Q: The target is a SnoaL-like domain-containing protein from Actinomycetes.

Target sequence: MANPDPPGLGPAVAGVPRLSPPRKGGAMDADSRTKAAIEEHWRASERGNTEAEHAIYATDAILDYPQSGERFRGRAAISAQRGGHPAGRHFTVQRITGHANLWVSECLITYDGVPSYSVSIMEFADQYVVHETQYFAEPFGVPAWRAALAEPMPGRSIAGA

Starting minibinder sequence: FSENIKRSLDRIQEMIDGLKEELQEAIDSGDDSEETREKIQSLKELIEALKRVYNQVYEAGNQ

A model of the two together, with the target as the first chain:
């Protein structure tokens, strides 16, 4: 028996967090502090420091993997499902872009030598991630029919692999 | 195309649309302060990042 189709999108939430005016800061503004926290999150993930990696999340944070349909509720569940990763995980963070409470990370992640591109959309409240959505994609080869039109991308880690 | 991917594309588009409204409001405010100029630039960059994400999610769902 097939299950019913999933329900539609969850409660209607404006797709954009309301951005607060930036505060005048001392040595570092709020966006710079948020970007630094996201950088530490990815660095901690690569180091395998589970506590530091998950410090960015609110206790009730939600992580969605739309490609699999999985939702993890709570920092503890998010941490537990990530703690099962095999050894050999490496990150190259290509870009972190955001303002106020909405941030996007574009990354290359290698698990056991197999590269995967990932994107993370992080929604913040009170300096903690309350909702993250992640997507993963495998690379594909250059199709011969268009190879002559392309240049190699300038890359960090995958251009030489 | 899975139902989850379709909902994700819709959500990303909603984020883009909301940011475009905020961008237009900041432009229309007439405020030429450094804070407003920085906000405008940040909103433009974030919109472009979400457009890249939209395209990547769309291509993955079409494979």
């Amino acid at each position: 028996m097939a299950n019913p189709d999933p329900p539609g999108l969850g409660p209607a939430v404006a797709g954009v967090p309301r951005l607060s005016p930036p505060r005048k800061g001392g040595a570092m503004d709020a966006d710079s502090r948020t970007k630094a926290a996201i950088e530490e999150h990815w660095r901690a993930s690569e180091r395998g420091n589970t506590e530091a990696e998950h410090a960015i999340y609110a206790t009730d944070a939600i992580l969605d993997y739309p490609q699999s349909g999985e939702r993890f509720r709570g920092r503890a569940a998010i941490s537990a499902q990530r703690g099962g990763h095999p050894a050999g995980r490496h990150f190259t963070v290509q870009r972190i872009t955001g303002h106020a409470n909405l941030w996007v990370s574009e990354c290359l992640i290698t698990y056991d030598g197999v590269p995967s591109y990932s994107v993370s959309i992080m929604e913040f409240a009170d300096q903690y991630v309350v909702h993250e959505t992640q997507y993963f994609a495998e690379p594909f080869g250059v199709p011969a029919w268009r190879a002559a039109l392309a240049e190699p991308m300038p890359g960090r880690s995958i251009a030489g692999a | 195309f899975s139902e989850n991917i379709k909902r994700s594309l819709d959500r990303i588009q909603e984020m883009i649309d909301g940011l475009k409204e905020e961008l237009q409001e900041a432009i229309d405010s007439g405020d030429d302060s450094e804070e407003t100029r920085e906000k405008i630039q940040s909103l433009k960059e974030l919109i472009e990042a979400l457009k890249r994400v939209y395209n990547q999610v769309y291509e993955a769902g079409n494979q």

A: All structures and binding effects discussed here are computed, not measured.

Q: The first step is A to D at binder position 49. What happens?

A: A49, in the binder's second helix, rests against T97 and V104 on the target's strands. With aspartate, predicted binding is far weaker, and the binder cannot be placed reliably. Burying a charge beside a valine is probably costly.

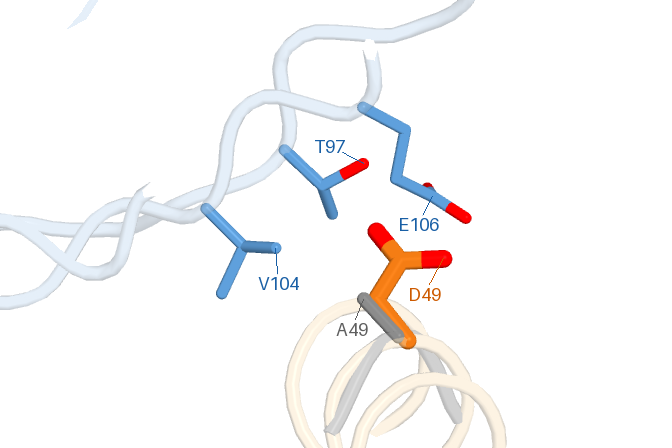
A to D at position 49, overlaid on the earlier pose, with the old side chain gray, the new one orange and target T97, V104 and E106 blue. Dashes in these pictures mark polar contacts in a single prediction; some don't hold up in repeat predictions, and the text doesn't count them.

Q: What about L to F at position 46?

A: L46, a helical turn away, contacts target T97, G98 and L102. This change also leaves predicted binding much weaker. No dependable placement emerges, which suggests that the rigid ring is too bulky here.

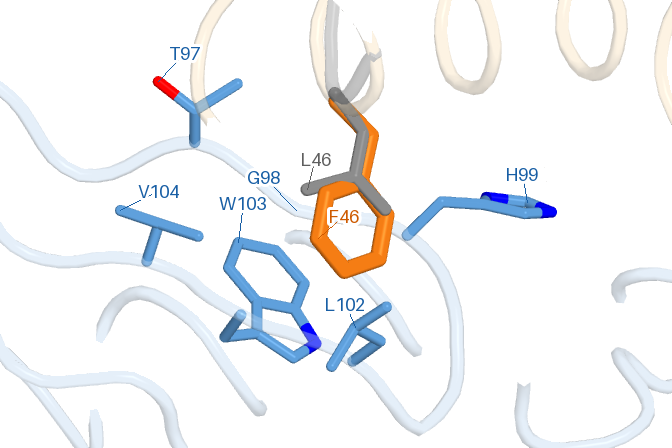
L to F at position 46, overlaid on the earlier pose, near target T97, G98 and L102.

Q: And N to V at position 4?

A: N4, early in the first helix, lies against P66 in a target loop. Predicted binding weakens sharply. Valine still touches P66, but the binder moves, perhaps because a branched, nonpolar side chain fits this edge less well.

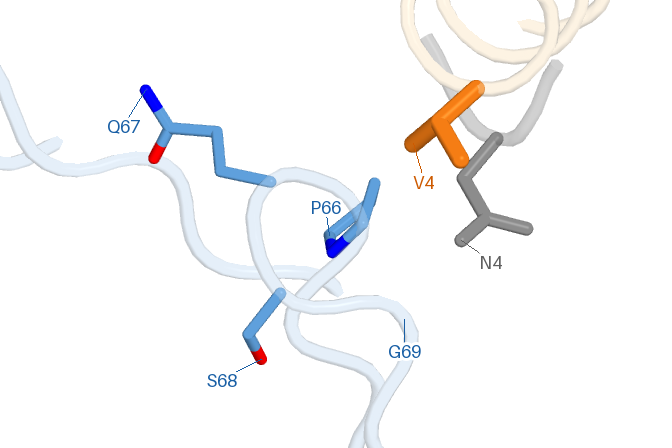
N to V at position 4, beside target P66 and Q67.

Q: Back at position 46, what does L to T do?

A: It replaces the leucine that meets target T97, G98 and L102, and predicted binding is weaker. Threonine touches only G98, forming a hydrogen bond to its backbone. Binder E22 and S42 gain hydrogen bonds to target H99, though S42 loses its packing there. These polar contacts apparently cannot replace leucine's hydrophobic ones.

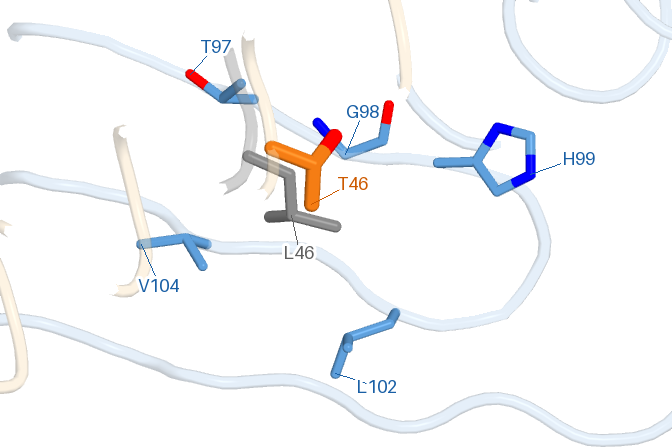
L to T at position 46, with target G98, H99 and L102.

Q: And L to V at the same position?

A: Compared with leucine against target T97, G98 and L102, valine gives far weaker predicted binding. It keeps T97 and G98 but loses L102, so reach seems to matter as well as hydrophobicity.

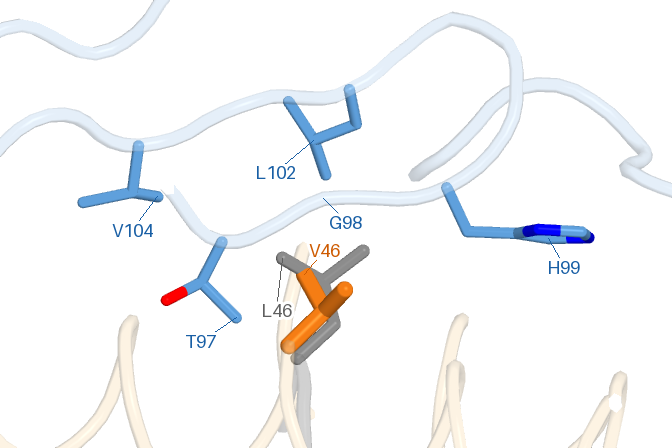
L to V at position 46, with target T97, G98 and L102.

Q: How does I to S at position 5 fare?

A: I5 leans on target P66 and Q67. Predicted binding is about the same. Serine makes no lasting contact, and binder S8 and M15 lose their packing with target P66 and E123, respectively. A new hydrogen bond from binder N4 to the backbone of P66 may compensate. The change is not kept.

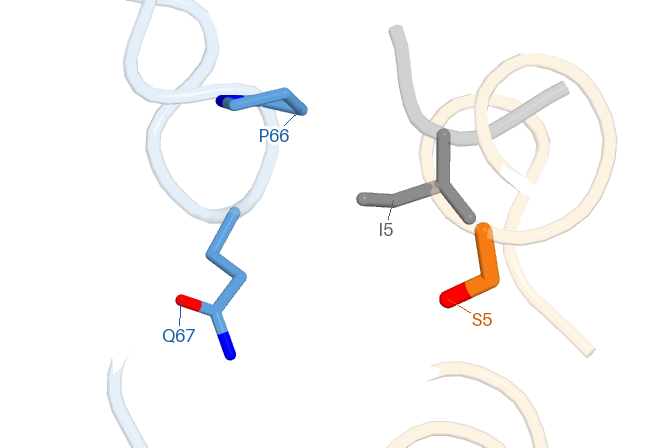
I to S at position 5, next to target P66 and Q67.

Q: What comes of V to W at position 57?

A: V57, in the second helix, touches target Y135. The result is much weaker predicted binding. Tryptophan reaches target Q67, Y135, F136 and A137, but the binder is displaced and its A49 leaves target V104. The large ring probably gains contacts at the expense of the overall fit.

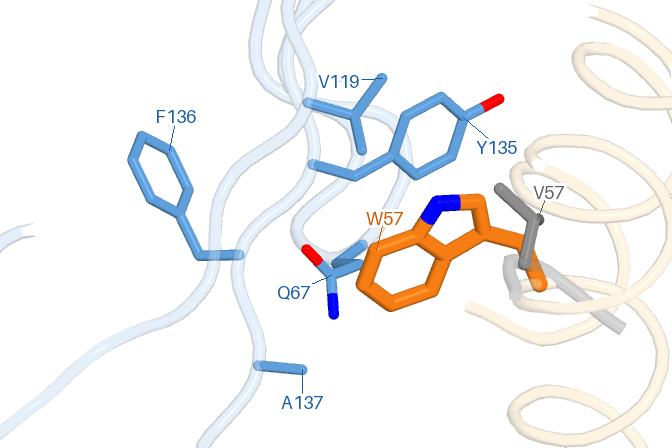
V to W at position 57, among target Q67, Y135, F136 and A137.

Q: What about R to N at position 11?

A: R11 forms a salt bridge with target E123 and a hydrogen bond with H131. Predicted binding becomes far weaker. Asparagine holds neither partner, the binder settles differently, and its I5 loses target P66. Arginine's length and charge likely help anchor the first helix.

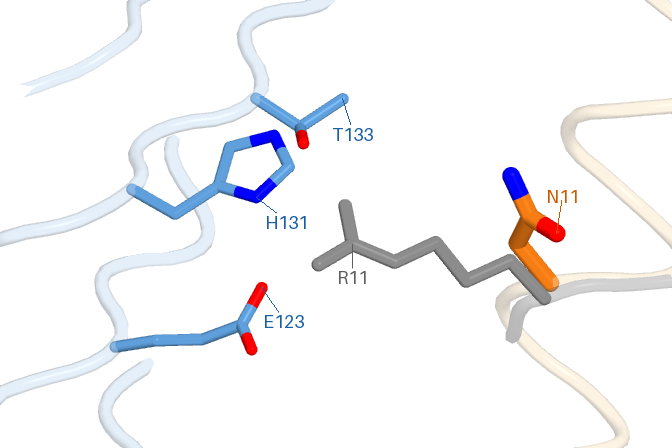
R to N at position 11, with target E123 and H131.

Q: And G to M at position 18?

A: G18, in the first helix, has no stable contact with the target. Methionine makes predicted binding much weaker. It finds no partner either, so the contacts do not explain the loss.

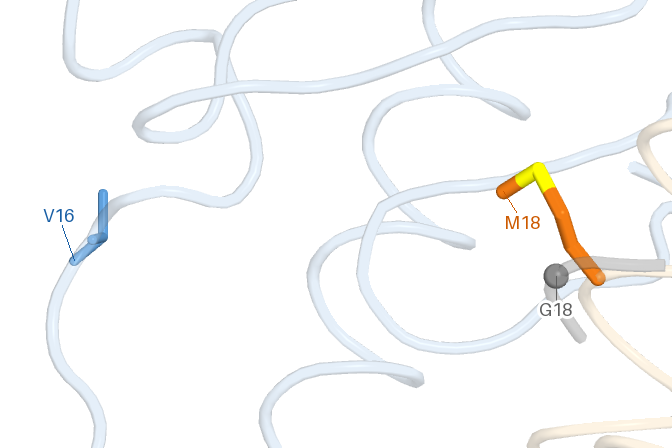
G to M at position 18, near target V16.

Q: What does L to I at position 19 do?

A: Binder L19 only grazes target L102. Predicted binding is essentially unchanged. Isoleucine sits more firmly against L102, but the similar hydrophobic side chains seem interchangeable here, and leucine stays.

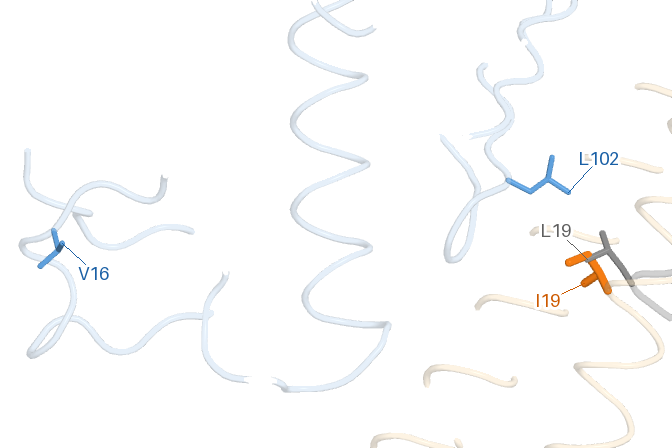
L to I at position 19, with target V16 and L102.

Q: How about R to Y at position 52?

A: R52 makes a salt bridge with target E106 and lies against target R95, despite their like charges. With tyrosine, predicted binding is far weaker. It just brushes E106, the binder moves, and its A49 loses target V104. The salt bridge appears to outweigh any repulsion from R95.

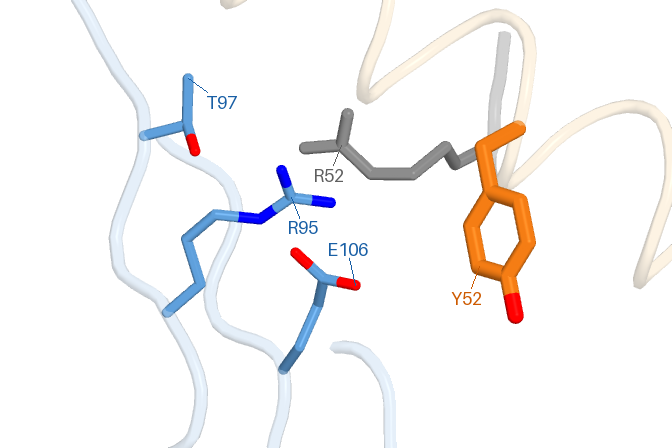
R to Y at position 52, beside target R95 and E106.

Q: What happens with G to A at position 61?

A: G61, near the end of the second helix, makes no lasting target contact. Predicted binding is stronger, and this variant replaces the start as the best design so far. The binder sits differently, but alanine gains no contact that would explain the result. It may steady the helix, since it favors that shape more than glycine does.

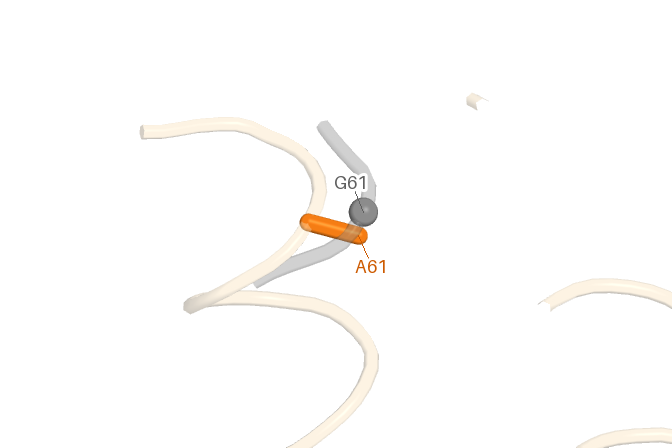
G to A at position 61, with no target residue close enough to draw.

Q: With A61 in place, what does L to V at position 46 do?

A: L46 still meets target T97, G98 and L102. Once more, predicted binding is much weaker. Valine again misses L102, and a new contact between binder E35 and target K24 apparently cannot make up for that.

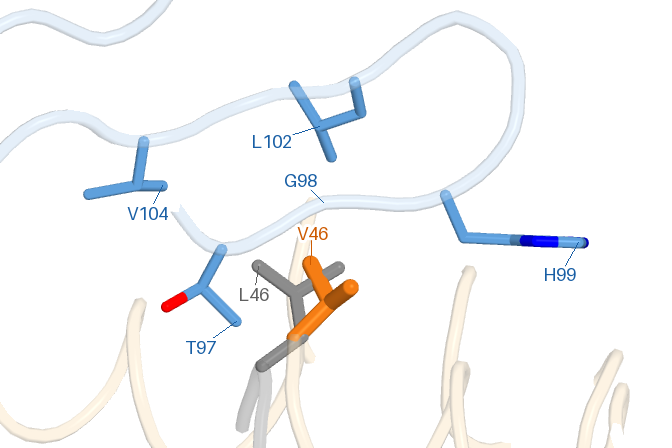
L to V at position 46, near target T97, G98 and L102.

Q: And M to L at position 15?

A: M15 extends from the first helix across target L102, I121 and E123. The change greatly weakens predicted binding. Leucine retains only L102, suggesting that this patch needs methionine's longer, more flexible chain.

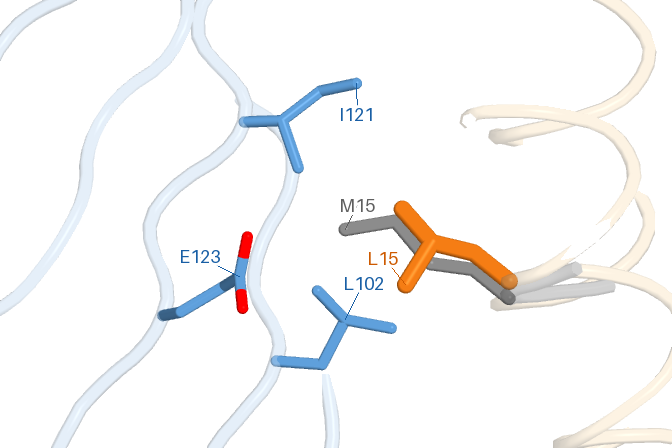
M to L at position 15, with target L102, I121 and E123.

Q: What about Q to V at position 56?

A: Q56, in the second helix, has no regular partner on the target. Predicted binding stays about level. Valine skims target A137, while binder R11 loses its hydrogen bond to target H131. These effects may be small or may cancel, and the change is not carried forward.

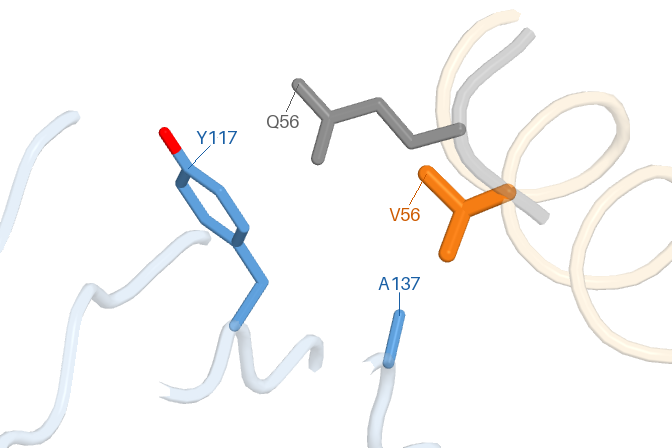
Q to V at position 56, near target Y117 and A137.

Q: How does N to L at position 62 turn out?

A: N62 ends the second helix without engaging the target. This step gives stronger predicted binding, so L62 joins A61 in the best design so far. Leucine makes no stable contact either, leaving the gain unexplained by the interface, though its greater helix preference could help.

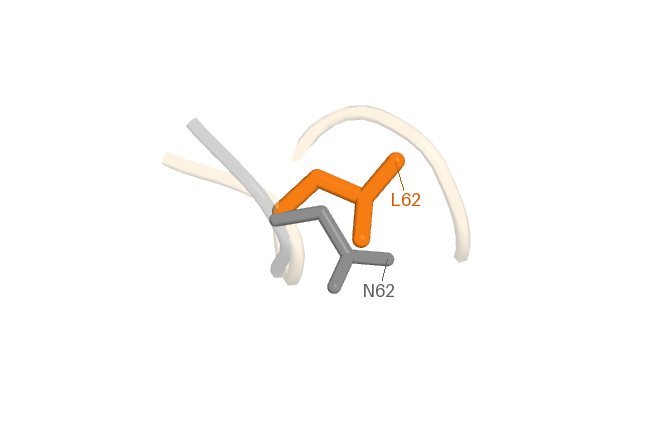
N to L at position 62, with no target residue near enough to show.

Q: What does E to M at position 22 do?

A: E22, in the first helix, lightly touches target H99. Predicted binding comes out far weaker. Methionine has no lasting target contact. Glutamate may offer a useful polar attraction, but so faint a contact hardly explains so large a loss.

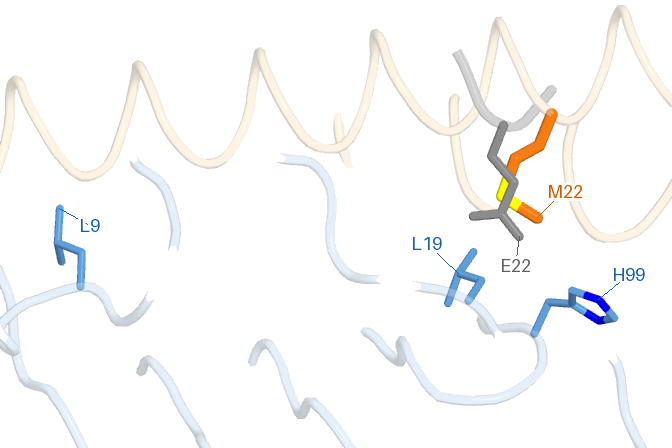
E to M at position 22, with target L9, L19 and H99.

Q: And E to I at position 38?

A: E38, in the second helix, rests against M28 in a target helix. Isoleucine leaves predicted binding weaker. It still meets M28, but binder Q63 loses target F140. That distant loss may contribute, although the link is unclear.

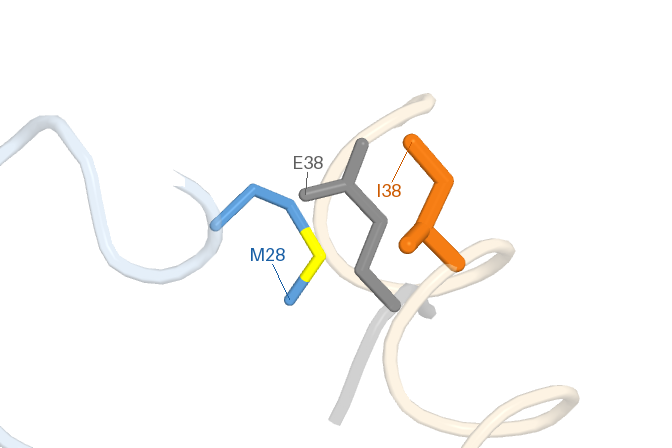
E to I at position 38, beside target M28.

Q: Which design is best overall?

A: The one combining G to A at position 61 with N to L at position 62. Its predicted binding is far stronger than the start's, and its interface is modelled with confidence.

Its sequence: FSENIKRSLDRIQEMIDGLKEELQEAIDSGDDSEETREKIQSLKELIEALKRVYNQVYEAALQ

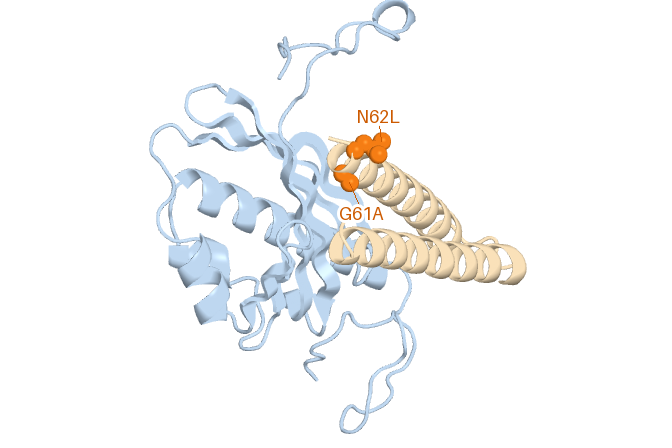
The final complex, with the target pale blue, the binder pale orange and the changed side chains, A61 and L62, as orange spheres.

Q: What does this target want from a binder?

A: The predictions favor two helices laying closely fitted hydrophobic side chains across the target's strands. Leucine at binder position 46 spans target T97, G98 and L102, methionine at 15 reaches L102, I121 and E123, and alanine at 49 fits against T97 and V104. Binder V57 meets target Y135. Binder I12, L50 and V53 extend this surface, though no step tests them.

Around that core, the predictions favor arginines at binder positions 11 and 52, paired with target E123 and E106. They also favor keeping binder N4, G18, E22 and E38, and placing helix-forming residues at 61 and 62, even without direct contact. Positions 5, 19 and 56 tolerate the changes tried.

The changes to avoid, by these predictions, are a negative charge at 49, shorter side chains at 15 or 46, bulky rings at 46 or 57, and loss of either salt bridge.